# Tuning a nanobody against a Treponema Hpt domain-containing protein

The target is an Hpt domain-containing protein from Treponema.

Target sequence: MNDLNNQNVPKIQKAYEKCGCNYADALERFGSETLVEKIALKFLDDDSFSVLEEKMKGDDIYEKFRAAHGFKGVCANLGFSSLFELASELTEKFRAGQTEGTSEIFKELKNRKESLTGALREAAD

Starting nanobody, numbered sequentially along the chain: QVQLVESGGGLVQAGGSLRLSCAASGSFEEPAAMGWYRQAPGKQREVVATSLRTKFIYYADSVKGRFTISRDNDKNTVDLQMNNLKPEDTADYYCRAFLLDYSDRLEDYWGQGTQVTVSS

Folding the sequences together gives this model.
């Protein structure tokens, strides 16, 4: 039995690392592991991704930009690096008035978001 | 250059209310998060409330139900309505904002603080 691994690495940190996210960045920003955990778990209740998903169905590029930019900001604050890079790519395409390729980027973003939320729920158990 | 300007602090009797306001100015995209922290004498700085988006809000347990954070994304402001104030709410209150610049760097900014004193 390896009790040192269980004692030394928070479950929420393992969730970040599984998903290519930056726990150290979040910890430096928020100043405590307890606060990082509380704020990261609030992501499970955040609707910014759902707003982006809904805007992706329509034709309004400015609204897509605003939604992608908003989700990018949530990811930046939480240290969700692997989501941030795709949300940033969407943001820049929409800022430039471009939509080609954005469905594929969004599909991968959704896959990564689902993996991350699964890992966060598991860490909260 | 970016500046955060707080206002609204002061002296208030226990049970009273204050509204703090913070405006972000300068060259940046949209704020990623805005919020309020406080530091009482002899204590560490602590989060009071933070808003990553208008609906993604965190409150410290000690202020839930008494304080309300709100954002105006058009003006890049964040307000803290503080009701039913208690002497233990006495502290310096600091605005904090995380702003993305145009090179995708997240920058952390603090205001100068505004003092709230709650007399018993």
């Amino acid at each position: 039995m390896n009790d040192l691994n269980n004692q030394n690495v928070p479950k929420i940190q393992k969730a970040y690392e599984k998903c290519g996210c930056n726990y150290a960045d979040a910890l430096e920003r928020f100043g405590s592991e307890t606060l990082v955990e509380k704020i990261a778990l609030k992501f499970l209740d955040d609707d910014s991704f759902s707003v982006l998903e809904e805007k992706m169905k329509g034709d309004d590029i400015y609204e897509k930009f605003r939604a992608a930019h908003g989700f990018k900001g949530v990811c930046a604050n939480l240290g969700f690096s692997s989501l941030f890079e795709l949300a940033s790519e969407l943001t820049e395409k929409f800022r430039a008035g471009q939509t080609e390729g954005t469905s594929e980027i969004f599909k991968e973003l959704k896959n990564r978001k689902e993996s991350l939320t699964g890992a966060l729920r598991e860490a909260a158990d | 250059q970016v500046q955060l300007v707080e206002s609204g602090g002061g002296l208030v009797q226990a049970g009273g209310s204050l509204r703090l306001s913070c405006a972000a100015s300068g060259s940046f995209e949209e704020p990623a998060a805005m919020g309020w922290y406080r530091q009482a004498p002899g204590k560490q700085r602590e989060v009071v409330a933070t808003s990553l988006r208008t609906k993604f809000i965190y409150y410290a347990d000690s202020v839930k139900g008494r304080f309300t954070i709100s954002r105006d994304n058009d003006k890049n402001t964040v307000d803290l309505q503080m009701n039913n104030l208690k002497p233990e709410d006495t502290a310096d209150y600091y605005c904090r904002a995380f702003l993305l610049d145009y090179s995708d760097r997240l920058e952390d900014y603090w205001g100068q603080g505004t003092q709230v004193t709650v007399s018993s």

Every structure and every effect described here comes from computational prediction rather than measurement.

## Step 1: E29->D and A32->T

These two CDR1 mutations give what is predicted to be a far better binder. The shorter D29 keeps the salt bridge to target R95 but lets go of target H69. T32 rests against target G73, as alanine does, and adds a hydrogen bond to target N77. In CDR2, R53 gains salt bridges to target D46 and D47. The new polar contacts plausibly explain the gain, though neither mutation can be credited alone. Both enter the parent sequence, on which the next variant is built.

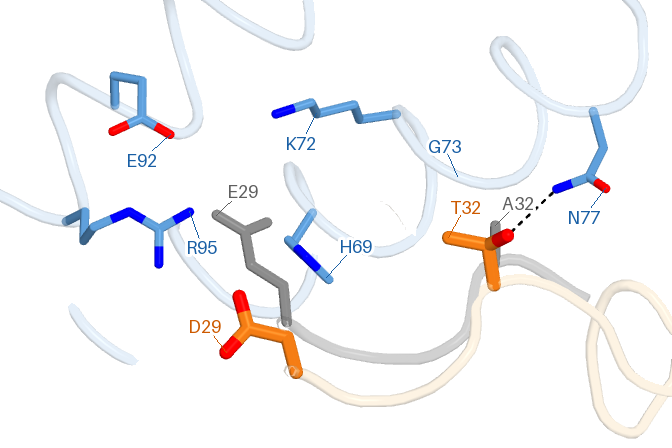
E29->D and A32->T near target H69, G73, N77 and R95, with old side chains in gray, new ones in orange and target residues in blue. Throughout, dashed lines are the polar contacts of just the one model drawn; some don't hold up in repeat predictions, and the text doesn't count them.

## Step 2: L52->N and R53->L

When L52->N and R53->L are introduced into the parent sequence, predicted binding weakens. In CDR2, N52 trades leucine's packing against target N77 and L78 for a hydrogen bond to N77. L53 reaches target G73, but an uncharged side chain cannot replace arginine's salt bridges to target D46 and D47. Either loss could matter, and the parent stays.

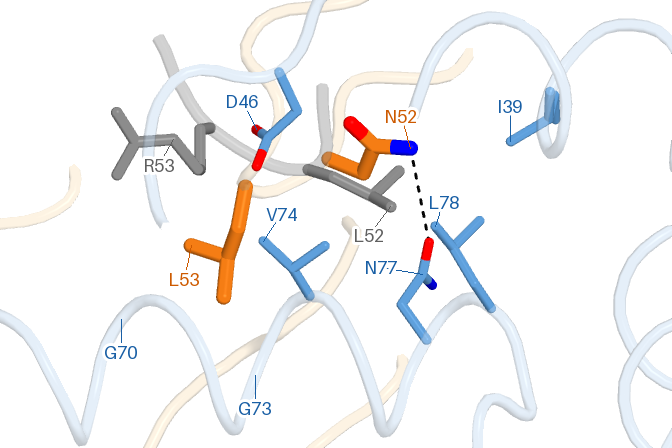
L52->N and R53->L with target D46, G73, N77 and L78.

## Step 3: F56->M and L106->E

This variant is expected to bind far more loosely than the parent. In CDR2, the ring of F56 spans target I39, K42, F43, D46, V74 and L78, whereas flexible methionine retains only D46 and V74. In CDR3, L106 lies against target R29, A76 and N77, while glutamate merely grazes the surface. Lost packing at both sites is a likely cause, and neither mutation is kept.

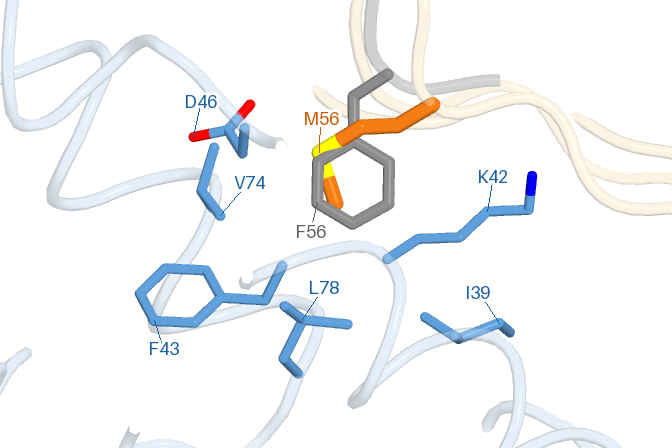
F56->M among target I39, K42, F43, D46, V74 and L78.

## Step 4: L52->G and F56->Y

The thing to know about L52->G with F56->Y is that it greatly weakens the predicted interaction. The variant cannot be placed reliably on the target, so its contacts are unknown. Glycine removes the side chain that covers target N77 and L78, and tyrosine brings a hydroxyl to a largely nonpolar patch, but blaming either is conjecture. The parent is retained.

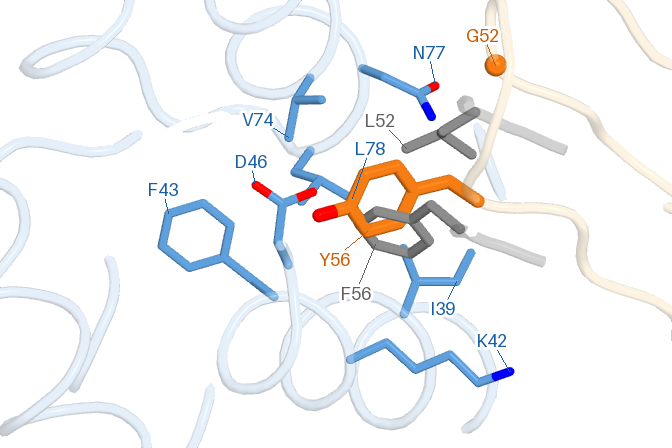
L52->G and F56->Y with target I39, F43, V74, N77 and L78.

## Step 5: K55->L and L100->I

The modeled complex suggests that K55->L with L100->I loosens binding greatly. L55 gives up lysine's salt bridge to target D47, and nearby binder R53 loses its own bridges. In CDR3, I100 still meets target K72 but no longer A76 or F84, perhaps because isoleucine branches closer to the backbone. With both loops disturbed, the cause cannot be pinned to one position. The pair is dropped.

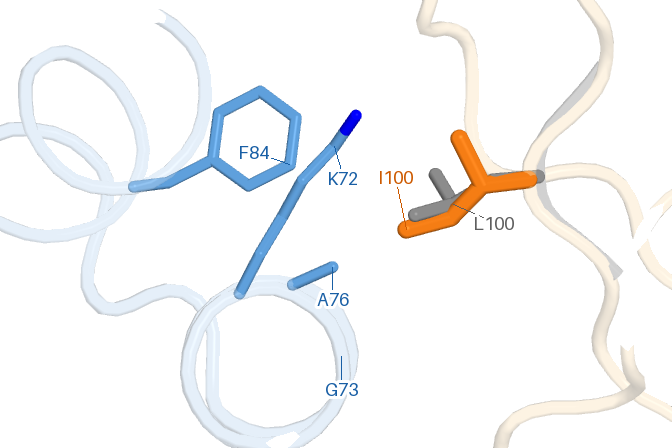
L100->I beside target K72, A76 and F84.

## Step 6: A33->P and Y58->W

In predicted binding, this variant is severely impaired. Y58 in CDR2 lies along target L35, K38, I39 and K42, and the bulkier tryptophan misses both lysines. P33 makes firmer contact with target N77 than alanine does, but its neighbor T32 loses hold of target G73 and N77, possibly because proline constrains the CDR1 backbone. Neither is carried forward.

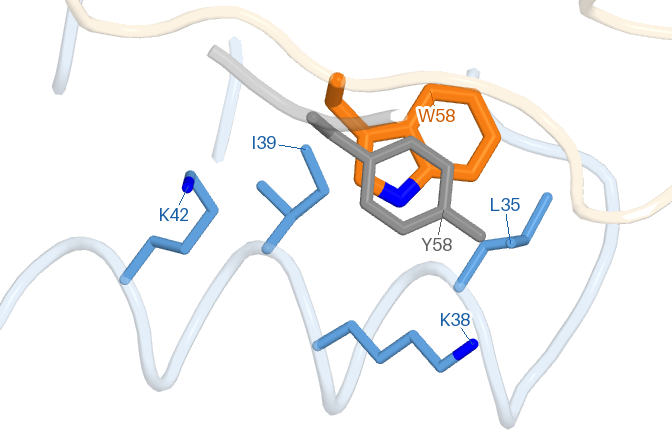
Y58->W beside target L35, K38, I39 and K42.

## Step 7: F98->Y and L100->I

This CDR3 pair is predicted to make a worse binder. Y98 leans on target R29 just as phenylalanine does, while I100 keeps target K72 and F84 but loses A76. Farther away, binder L52 loses its packing and R53 its bridge to target D46, hinting at a shift across the interface. The parent is unchanged.

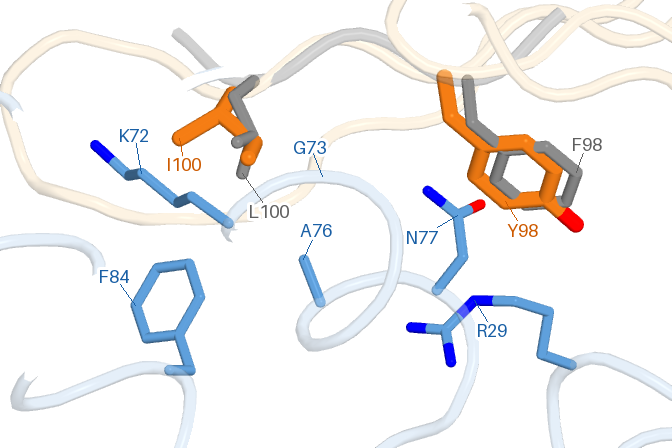
F98->Y and L100->I with target R29, K72, A76 and F84.

## Step 8: D104->G and L106->V

When D104->G and L106->V enter CDR3, computed binding falls sharply. D104 forms a salt bridge with target K72, hydrogen-bonds to S88 and sits against F84; glycine only brushes F84. The shorter V106 keeps target A76 but not R29 or N77. Both replacements appear too small for these jobs, and both are discarded.

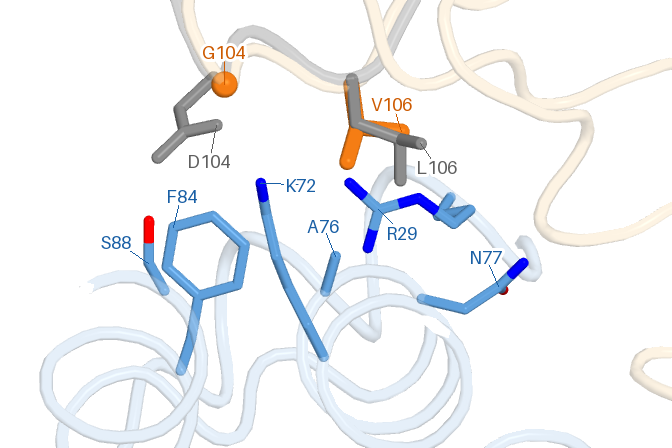
D104->G and L106->V with target R29, K72, A76, F84 and S88.

## Step 9: T32->L and D104->F

The variant is expected to bind much more loosely than the parent, and is set aside. No dependable bound arrangement emerges to explain why. Chemically, leucine cannot supply threonine's hydrogen bond to target N77, nor can phenylalanine make aspartate's polar links to target K72 and S88.

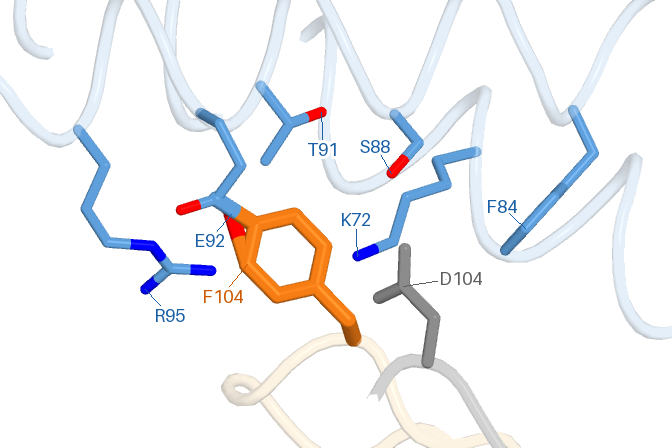
D104->F near target K72, F84, S88 and E92.

## Step 10: A33->R and D104->A

The point about A33->R with D104->A is that it strongly weakens the modeled interaction. R33 reaches target F30 and N77, where alanine only skims N77. A104, however, loses the bonds to target K72 and S88 and most contact with F84. This again suggests that the carboxylate matters, although the bulky arginine may carry its own cost. The parent stands.

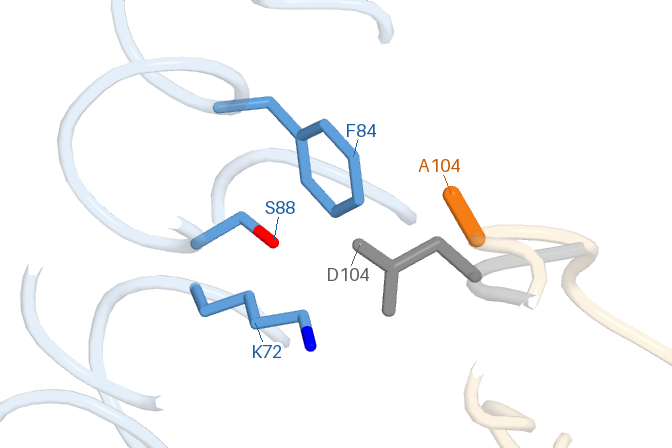
D104->A beside target K72, F84 and S88.

## Step 11: L52->G and F98->W

Modeling suggests that L52->G with F98->W makes binding far looser. W98 preserves the contact with target R29, but G52 leaves target L78 and hardly meets N77. Binder T32 now bonds to target N77 through its backbone instead of its side chain, and binder R53 loses target D46. Removing leucine may unsettle this whole region. Neither mutation is retained.

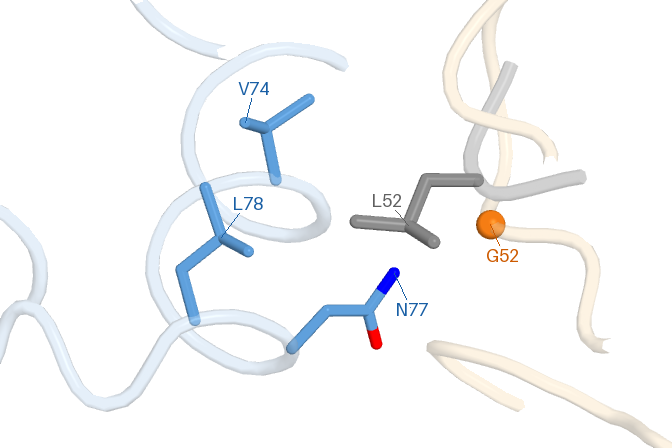
L52->G beside target V74, N77 and L78.

## Step 12: D29->A and A33->E

As for binding, this CDR1 variant is predicted to be greatly impaired. A29 cannot form the salt bridge to target R95, and E33 brings a charge near target F30 and N77 with little contact in return. The polar links gained by binder T32 and R53 in step 1 also vanish, which probably adds to the cost. The pair is rejected.

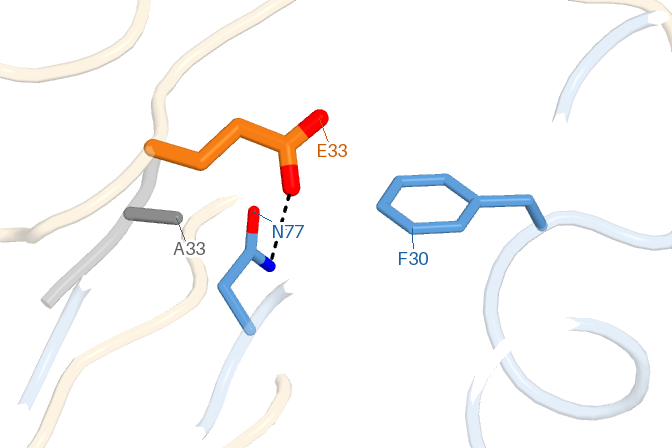
A33->E near target F30 and N77.

## Step 13: L52->G and Y58->S

These CDR2 mutations are predicted to give a far worse binder, so the parent remains. The placement is too uncertain to read contacts from. The small replacements presumably forfeit leucine's packing at target N77 and L78 and tyrosine's along the target helix from L35 to K42.

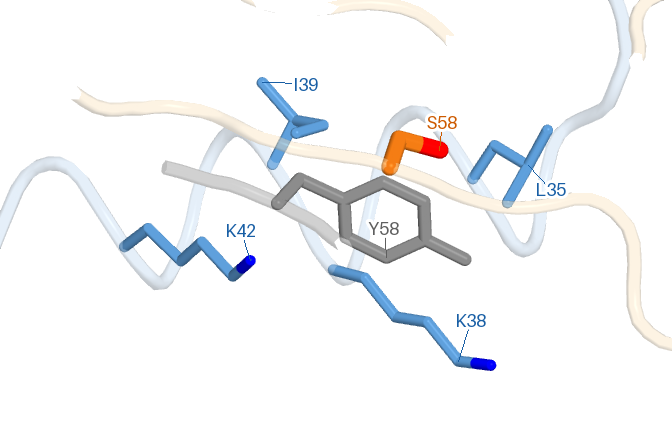
Y58->S with target L35, K38, I39 and K42.

## Step 14: L52->Q and I57->L

When L52->Q and I57->L are introduced, predicted binding is greatly weakened, again without a trustworthy model of the complex. In the parent, I57 only skims target K42, so polar glutamine replacing the leucine beside target L78 is the likelier culprit, though this step does not isolate it. Both are dropped.

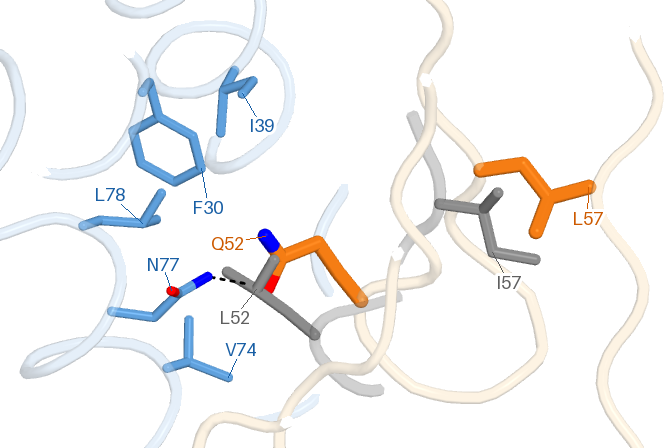
L52->Q and I57->L with target F30, I39, N77 and L78.

## Step 15: T54->P and K55->T

This CDR2 variant is expected to bind more tightly than the parent. Position 54 has no persistent target contact as either residue, and T55 gives up the salt bridge to target D47, so contacts do not explain the gain. Proline may steady a useful loop shape, and the K55 bridge appears dispensable here. Both mutations join the parent sequence.

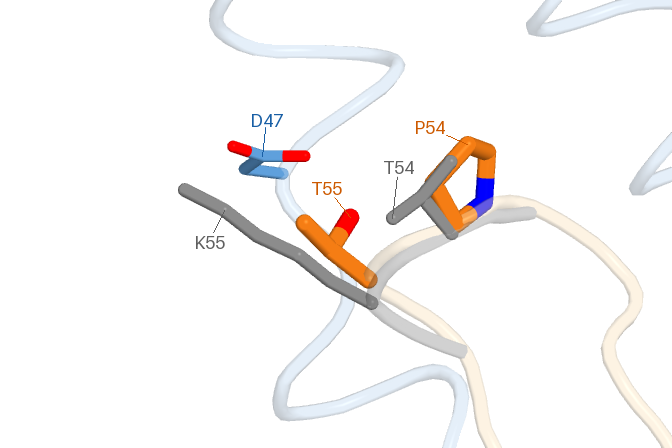
T54->P and K55->T near target D47.

## Step 16: E30->L and F56->L

The thing to know about E30->L with F56->L is that it leaves predicted binding about the same. In CDR1, L30 settles against target H69, whereas the parent's glutamate has no lasting partner. L56 keeps only target D46 from the broad patch that phenylalanine covers. A gain and a loss may be cancelling, and the parent is kept.

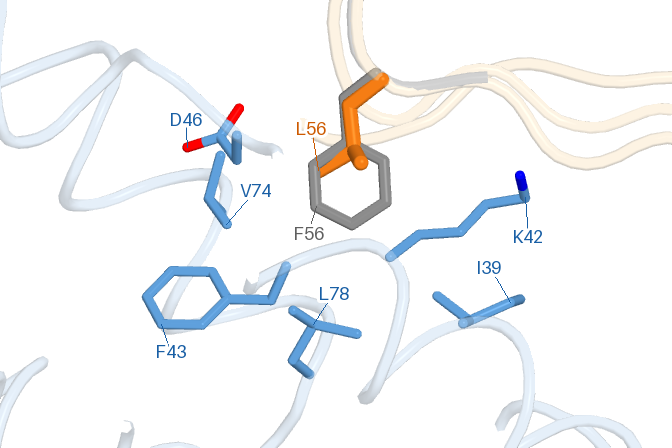
F56->L among target I39, K42, F43, D46, V74 and L78.

## Step 17: E30->L and F98->L

The modeled complex suggests that E30->L with F98->L tightens binding. L30 again meets target H69, as binder D29 now does, although D29 also approaches the like-charged target E92. L98 maintains the contact with target R29, so a ring seems unnecessary there. Added packing around target H69, this time with binder F56 intact, is a reasonable explanation, but L98 may contribute. Both are carried forward.

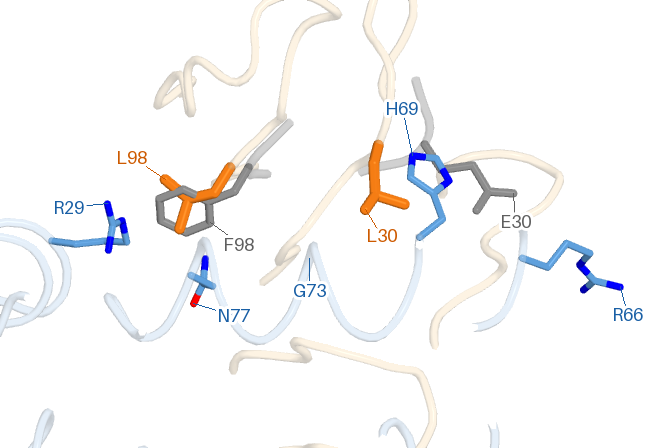
E30->L and F98->L with target R29, H69 and N77.

## Step 18: F56->L and E107->H

In computed binding, this variant is impaired. Position 107 in CDR3 has no stable target contact before or after. L56 holds target K42 and D46 but loses the nonpolar I39, F43, V74 and L78, and binder L106 slips off target A76. A cost from losing the ring would fit step 16 as well. The parent stays.

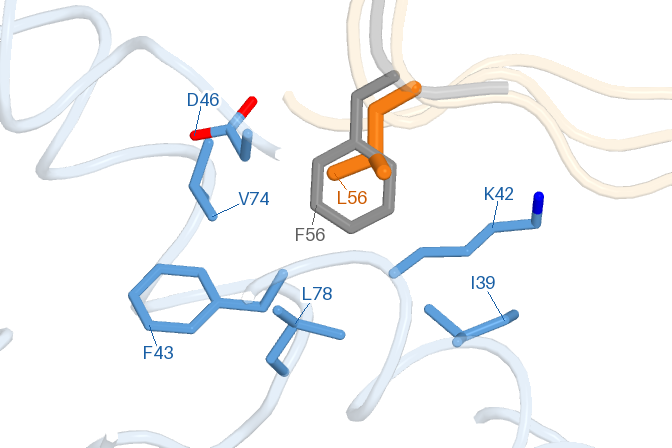
F56->L with target I39, K42, F43, D46, V74 and L78.

## The final design and what the target favors

The best design comes from step 17. It carries E29->D, E30->L, A32->T, T54->P, K55->T and F98->L, and is predicted to bind far better than the starting nanobody.

Final sequence: QVQLVESGGGLVQAGGSLRLSCAASGSFDLPTAMGWYRQAPGKQREVVATSLRPTFIYYADSVKGRFTISRDNDKNTVDLQMNNLKPEDTADYYCRALLLDYSDRLEDYWGQGTQVTVSS

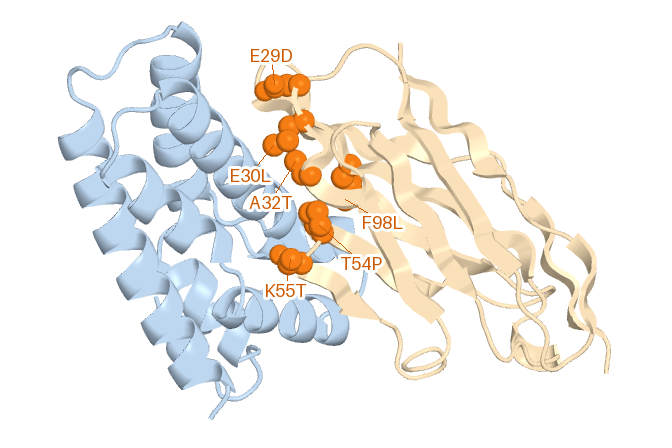
The final complex, with the target in pale blue, the binder in pale orange and side chains that differ from the start as orange spheres.

Because the mutations come in pairs, preferences at single positions are inferences. The predictions favor a nonpolar core in CDR2: L52 against target N77 and L78, F56 on the patch around target F43 and V74, and Y58 along the target helix from L35 to K42. Leucines suit the surrounding sites, with binder position 30 on target H69, 98 and 106 on target R29, and 100 on target K72, A76 and F84.

They also favor matched polar partners: binder D29 with target R95, T32 with target N77, R53 with target D46 and D47, and D104 with target K72 and S88. Binder P54 and T55 are favored together despite making little contact.

The changes to avoid, according to these predictions, are shrinking binder L52 or making it polar, replacing the rings at 56 and 58, swapping the leucines at 100 and 106, removing the charge at 53 or 104, and placing proline or a charged residue at 33.